# Reshaping a minibinder against adenine phosphoribosyltransferase

The surface our binder covers is mostly helical, rich in arginines and acidic side chains, with a short loop at one edge. It belongs to adenine phosphoribosyltransferase from Gammaproteobacteria, and our 67-residue minibinder meets it with its second and third helices. Every structure and binding effect here is inferred by computation rather than observed.

Here is the target: MTHNVAADMRGNYIARRITPVANFPKPGITFRDITPALQDPRALRNSIDLFAERYDNMGLTQIVAIEARGFIFSAALADRLGIGLTLIRKAGKLPREVFSTSYTLEYGDDILELHKDSLKARDKIIIMDDMLATGGTMKAAVELVRNSPATIMEAAFVCELLYLGGRKEMDKIGINSYAICAFDE

And here is our starting binder: NEYIEIMKNMTYIQRLRYLEPVAKAMFAAIKAQLKDSSETDDELMDRIVDKAMRMLDELREMDRARQ

Folding the sequences together gives this model.
């Protein structure tokens, strides 16, 4: 499926404000920098509008945000939907008792934490980050949330880097992924 | 504008859902007419998105005035 199908004009609007950065973080990888989309008020609003359209009727109770860029979109969406925001943070940042996990990223690894008392059996949630690359960070977040009885409805992202295979990694753990836009290269 | 009248009693999310196929139809109609070949498809798409967002802003102001 191509990224720029005419049926998704708002996704294209956002994608055109995401800057490619060659050979970042490693040779042969094209990183997609979302900061120009954050600085454009129309692109930022379109991003939250697209998430709201998708999630308005799913019965969500919390948006679960991954530190740090996941906080930006998650806070705006939670406010738009009138629901709560739950944070996943790097080790040592949350002040109460936490579930912890560890994972390896290509560039360096952090232990992620979630307050043990954040999510209940009644909670239906999505987990949000800005980018789906290899899926390692989101996989760790899913495993962290699965210590709780909450239902994970989806993993949600602003963009997906198709060539890095993160969607397949999420599929292997039974989590559907939604991204506003996607890049093949 | 006729789109404004149609949408004035919709919720914000209903307006977003209504406008998506309208924007697609505008794109197809303009492409079929070939009025200005100097504009790329991406530029046309952006112009249509900008127009849709301006309608949403006008509707938001109308909603505020009706409080």

Replacements are always in the binder, and we compare each mutant with the parent, the best design so far.

## M53->Y and R54->D

We begin on helix 3, where M53 rests against target R42, R45 and N46, and R54 sits near the like-charged target R42. The double change is predicted to help binding, and it becomes the parent. Y53 keeps those neighbors and hydrogen-bonds to target D49, while D54 turns a likely repulsion into a salt bridge. Either could explain the gain.

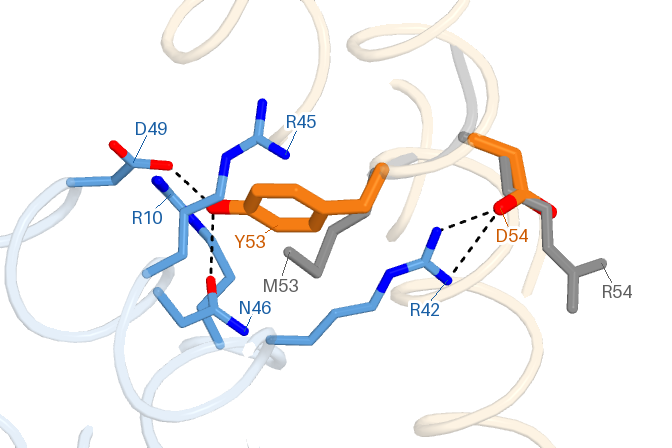
M53->Y and R54->D near target R42, R45, N46 and D49, with old side chains gray, new ones orange and target residues blue. Each close-up shows one of several predicted models, with close polar atoms joined by dashes; the text goes by what most predictions agree on, which may be fewer bonds.

## Y12->V and D54->N

Binder Y12 hydrogen-bonds to target R45 and D49, and D54 pairs with target R42. This mutant, the prediction says, probably binds far less strongly. No reliable pose emerges. Valine lacks the hydroxyl and asparagine the charge, but we cannot apportion the blame.

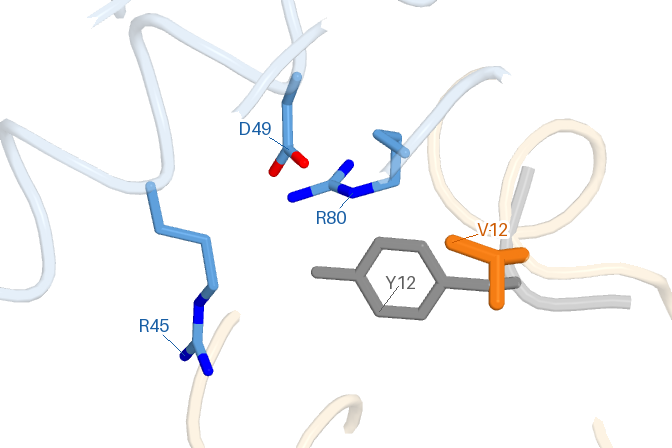
Y12->V near target R45, D49 and R80.

## D46->G

Binder D46 touches target Y13 and forms salt bridges with target R16 and R17. With glycine installed, we expect a far inferior binder. Its placement becomes uncertain, plausibly because glycine both removes the carboxylate and loosens the helix.

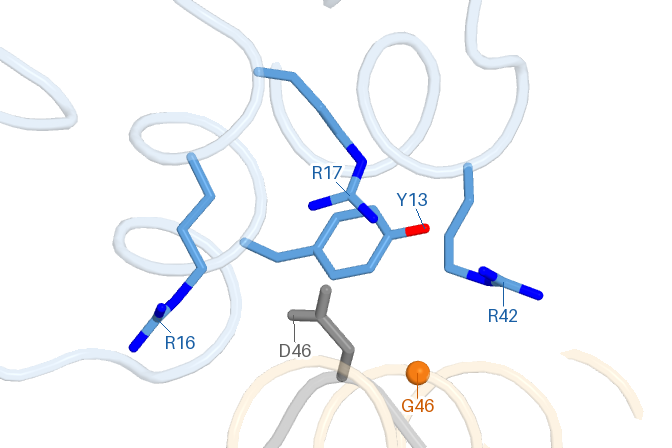
D46->G near target Y13, R16 and R17.

## L16->Y and D57->Y

Now two tyrosines go in, replacing L16, which lies against target D49 and E53, and D57, which bridges target R42 and R45. The predicted outcome is a steep decline, with no dependable pose. Crowding, the lost charge or both may be responsible.

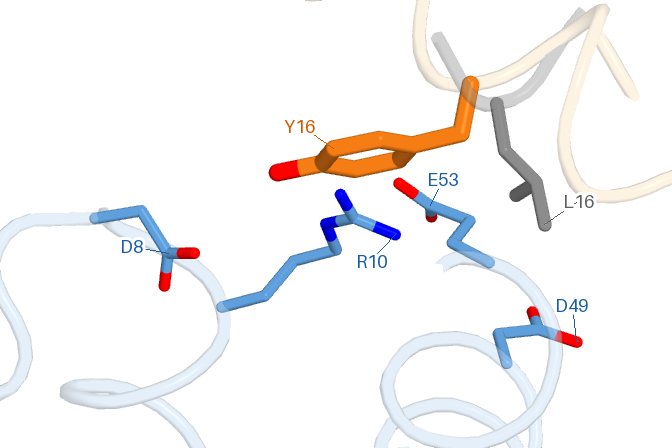
L16->Y near target D49 and E53, with the mutant laid onto the parent's pose.

## I48->L and Y53->E

Binder I48 touches target M9, while Y53 lies along target R42, R45 and N46 and bonds to target D49. These changes are predicted to hurt binding badly, leaving no trustworthy complex. Glutamate gives up the ring and may repel target D49, though the leucine could contribute too.

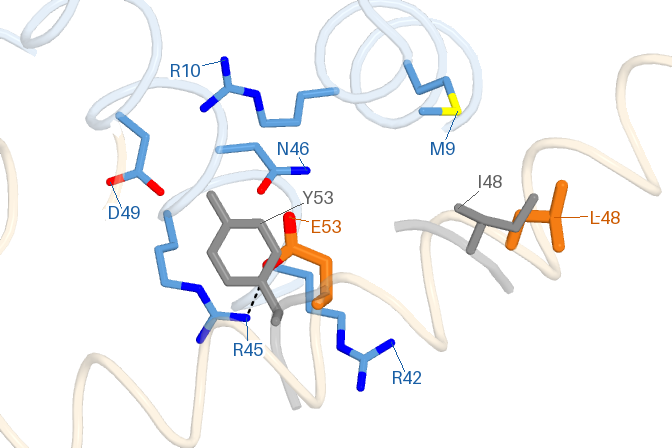
I48->L and Y53->E near target M9, R42, R45, N46 and D49.

## A23->M

Over on helix 2, A23 only grazes target M9. The methionine mutant is modelled as probably binding more strongly, and we carry it forward. M23 reaches target R10, as does binder V49. The longer, flexible side chain likely covers surface that alanine leaves open.

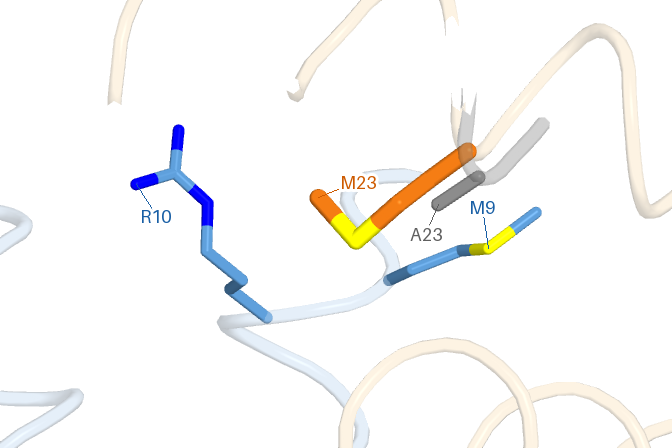
A23->M near target M9 and R10.

## D50->Y

Binder D50 hydrogen-bonds to target Y13 and holds target R42 through a salt bridge and a backbone hydrogen bond. With tyrosine installed, the binder is expected to prove much inferior. Y50 merely leans on target R42, and binder Y53 and D57 both lose that arginine. The bulky ring seems to disturb its neighbors.

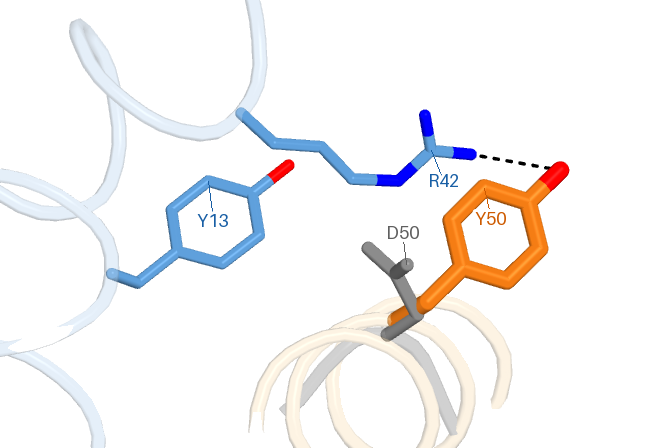
D50->Y near target Y13 and R42.

## R17->Y

Next we replace binder R17, which touches target E53 and hydrogen-bonds to its backbone. The predicted outcome is a decline. Tyrosine preserves both interactions, so the contacts don't explain it, although arginine may simply suit this acidic patch.

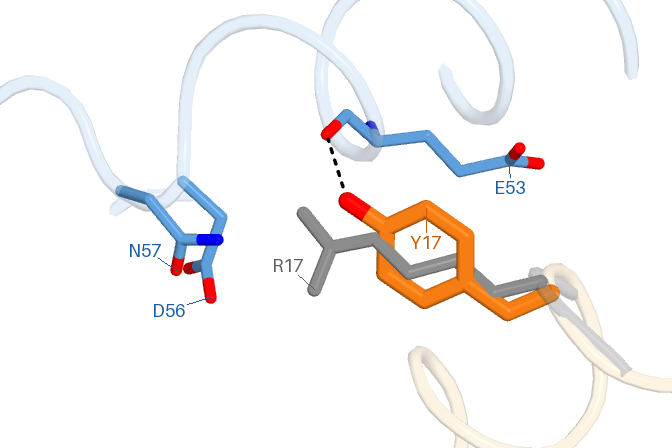
R17->Y near target E53, D56 and N57.

## E20->R and S38->E

Binder E20 pairs with target R10 but sits near the like-charged target D8. Binder S38, in a loop, has no lasting contact. The double change is predicted to be neutral, so the parent stays. R20 bridges target D8 and E53 but now faces target R10, apparently trading one repulsion for another. E38 stays clear of the target.

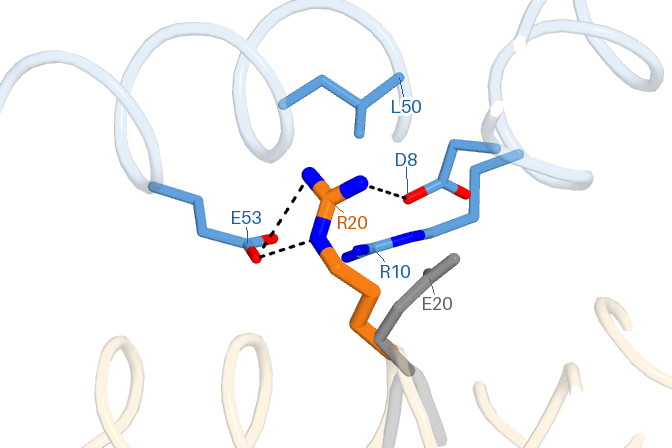
E20->R near target D8, R10 and E53.

## E20->R

Now take that replacement alone, with E20 again between target D8 and R10. By prediction, this mutant probably binds as strongly as the parent, which we keep. R20 pairs with target D8, and binder M23 picks up target M9. Either charge at position 20 seems to find both a partner and an opponent.

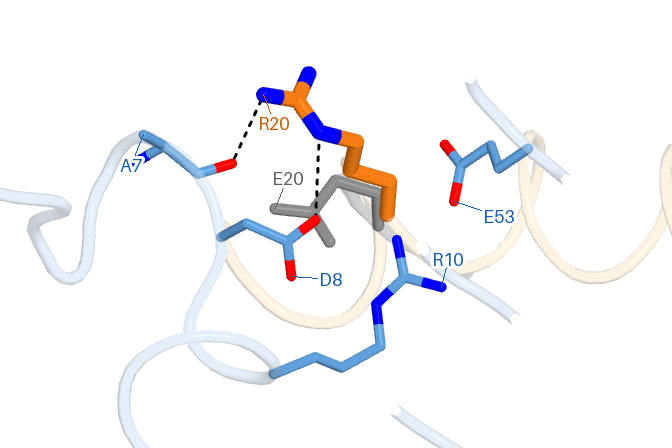
E20->R near target A7, D8, R10 and E53.

## Y53->F

In this parent, Y53 lies against target R42, R45 and N46 and hydrogen-bonds to target N46 and D49. With phenylalanine installed, we expect an inferior binder. The ring keeps its neighbors, but its hydrogen bonds vanish, as does the one from binder Y12 to target R45. We infer that the hydroxyl matters.

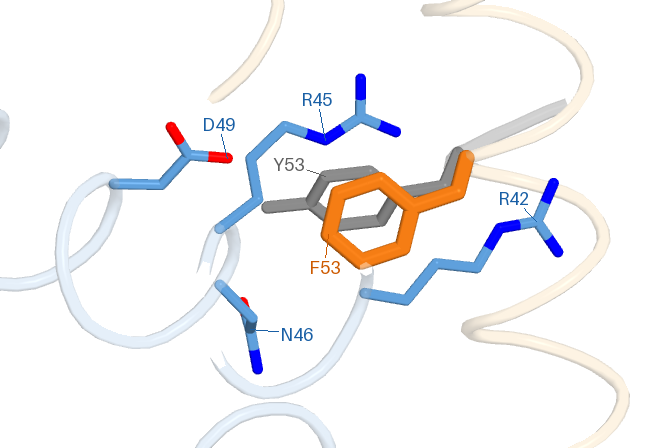
Y53->F near target R42, R45, N46 and D49.

## E20->R and K24->W

Here we replace E20, still paired with target R10, together with K24, which just brushes target M9. The predicted outcome is an improvement, giving us a new parent. W24 covers target A7 and M9 and hydrogen-bonds to the backbone of that alanine, while R20 pairs with target D8. Since E20->R alone looks neutral, the tryptophan probably drives the gain, though the two may cooperate.

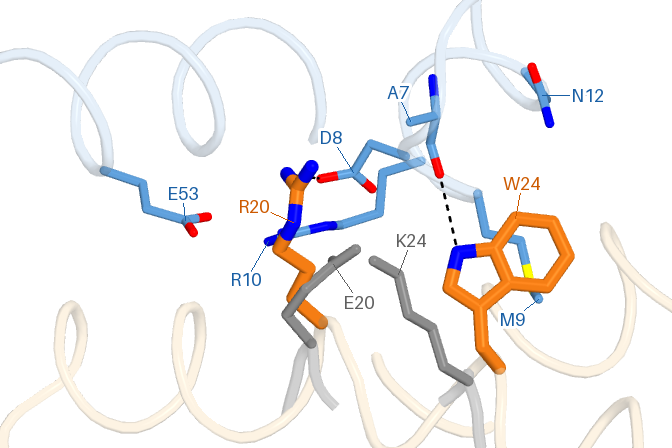
E20->R and K24->W near target A7, D8, M9 and R10.

## R17->K and R20->F

Binder R17 bonds to the backbone of target E53, and R20 bridges target D8. This change is predicted to hurt binding. K17 loses the hydrogen bond, and F20 touches target R10 instead. Binder M23 also loses its contacts and W24 its backbone bond, suggesting that one or both replacements unsettle this edge.

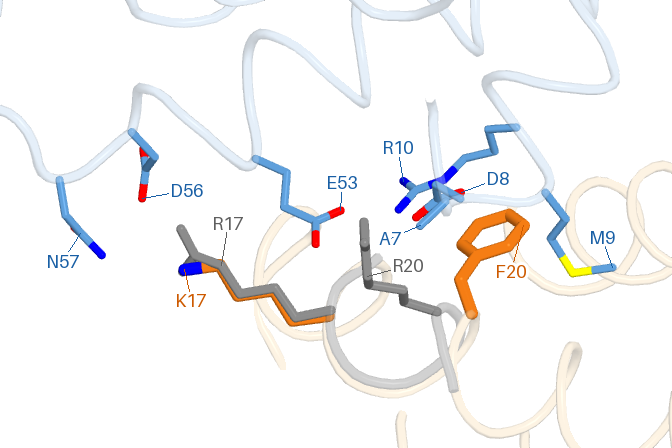
R17->K and R20->F near target D8, R10 and E53.

## D50->L and R60->M

We return to D50, bonded to target Y13 and R42, and add R60, near the like-charged target R45. In the model, this mutant probably binds as strongly, and the parent stands. L50 rests against both old partners, and M60 skims target R45. Perhaps leucine fits where tyrosine is too large, or relieving the repulsion offsets the lost bonds.

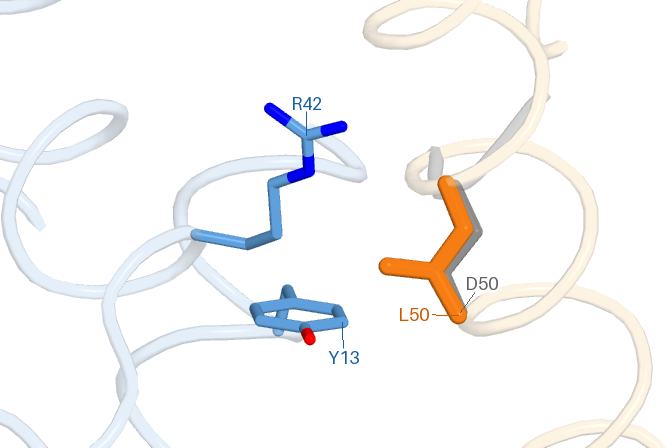
D50->L near target Y13 and R42.

## E61->A

Binder E61, on helix 3, makes no persistent contact with the target. With alanine installed, we expect an equivalent binder, and we retain the parent. A61 makes no contact either, which likely explains the indifference.

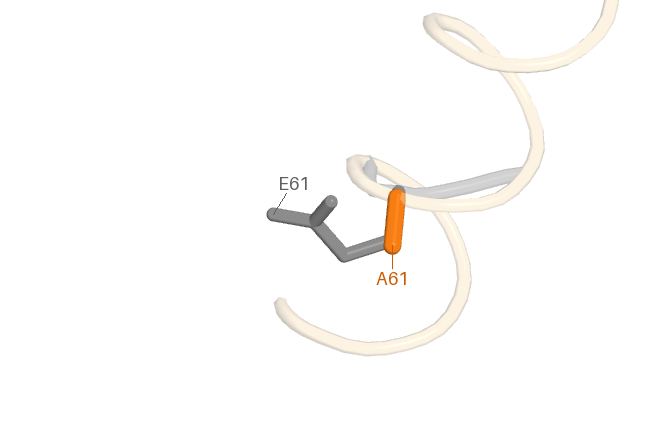
E61->A, with no target residue close enough to draw.

## M23->K and D42->F

These replacements remove M23, which covers target M9 and R10, and binder D42, which pairs with target R16. The predicted outcome is a severe decline. K23 finds no stable partner, F42 contacts target M9 and N12 instead, and binder W24 loses its backbone bond. Lost nonpolar packing and the lost salt bridge are both plausible causes.

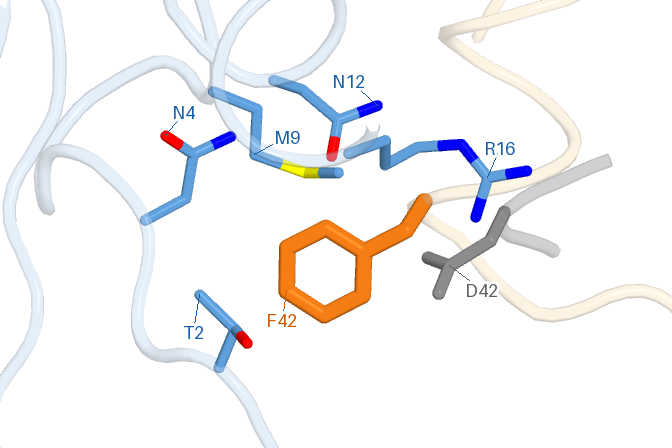
D42->F near target M9, N12 and R16.

## W24->L and V49->Y

Binder W24 holds target A7 and M9, while V49 nestles among target M9, R10 and Y13. The change is predicted to hurt binding. L24 touches only target D8, Y49 only target Y13, and binder M23 and I48 let go of target M9. Uncovering that methionine is a likely cost, whichever replacement causes it.

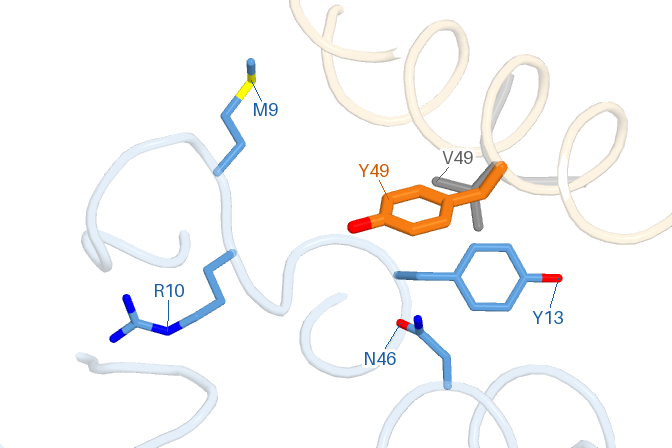
V49->Y near target M9, R10 and Y13.

## The resulting design

Our best design carries E20->R, A23->M, K24->W, M53->Y and R54->D. It has a confidently modelled interface and is predicted to bind far better than the starting binder.

Its sequence is: NEYIEIMKNMTYIQRLRYLRPVMWAMFAAIKAQLKDSSETDDELMDRIVDKAYDMLDELREMDRARQ

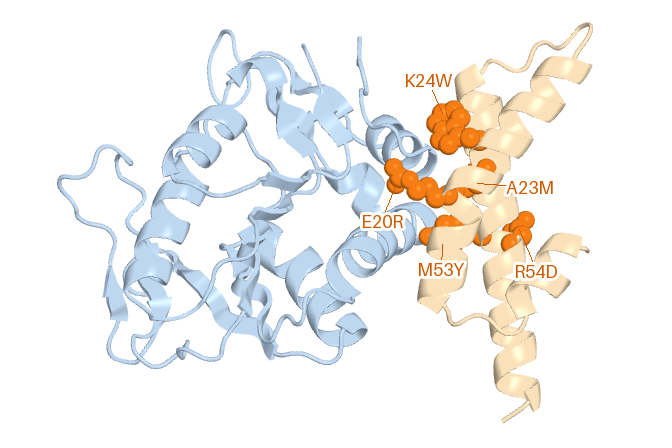
The final complex, with the target pale blue, the binder pale orange and side chains that differ from the start as orange spheres.

## What this target wants

The predictions favor nonpolar cover around target M9, supplied by binder M23, W24, F27, M45, I48 and V49, with the tryptophan also bonding to the loop's backbone.

They favor acids facing the target's arginines: binder D42 and D46 toward target R16 and R17, and binder D54 and D57 toward target R42 and R45. Of these acids, only D46 is tested alone. Around target D49, they favor tyrosines at binder positions 12 and 53, with direct evidence for the hydroxyl at 53. Along the target's acidic stretch, binder I13 and L16 provide packing, and arginine is preferred at 17.

There appears to be latitude at binder positions 38 and 61, for either charge at 20, and for leucine at 50 when M60 accompanies it. What the predictions tell us to avoid is glycine at 46, tyrosine at 17 or 50, and combinations that uncover target M9 or strip the polar partners from target R42, R45 and D49.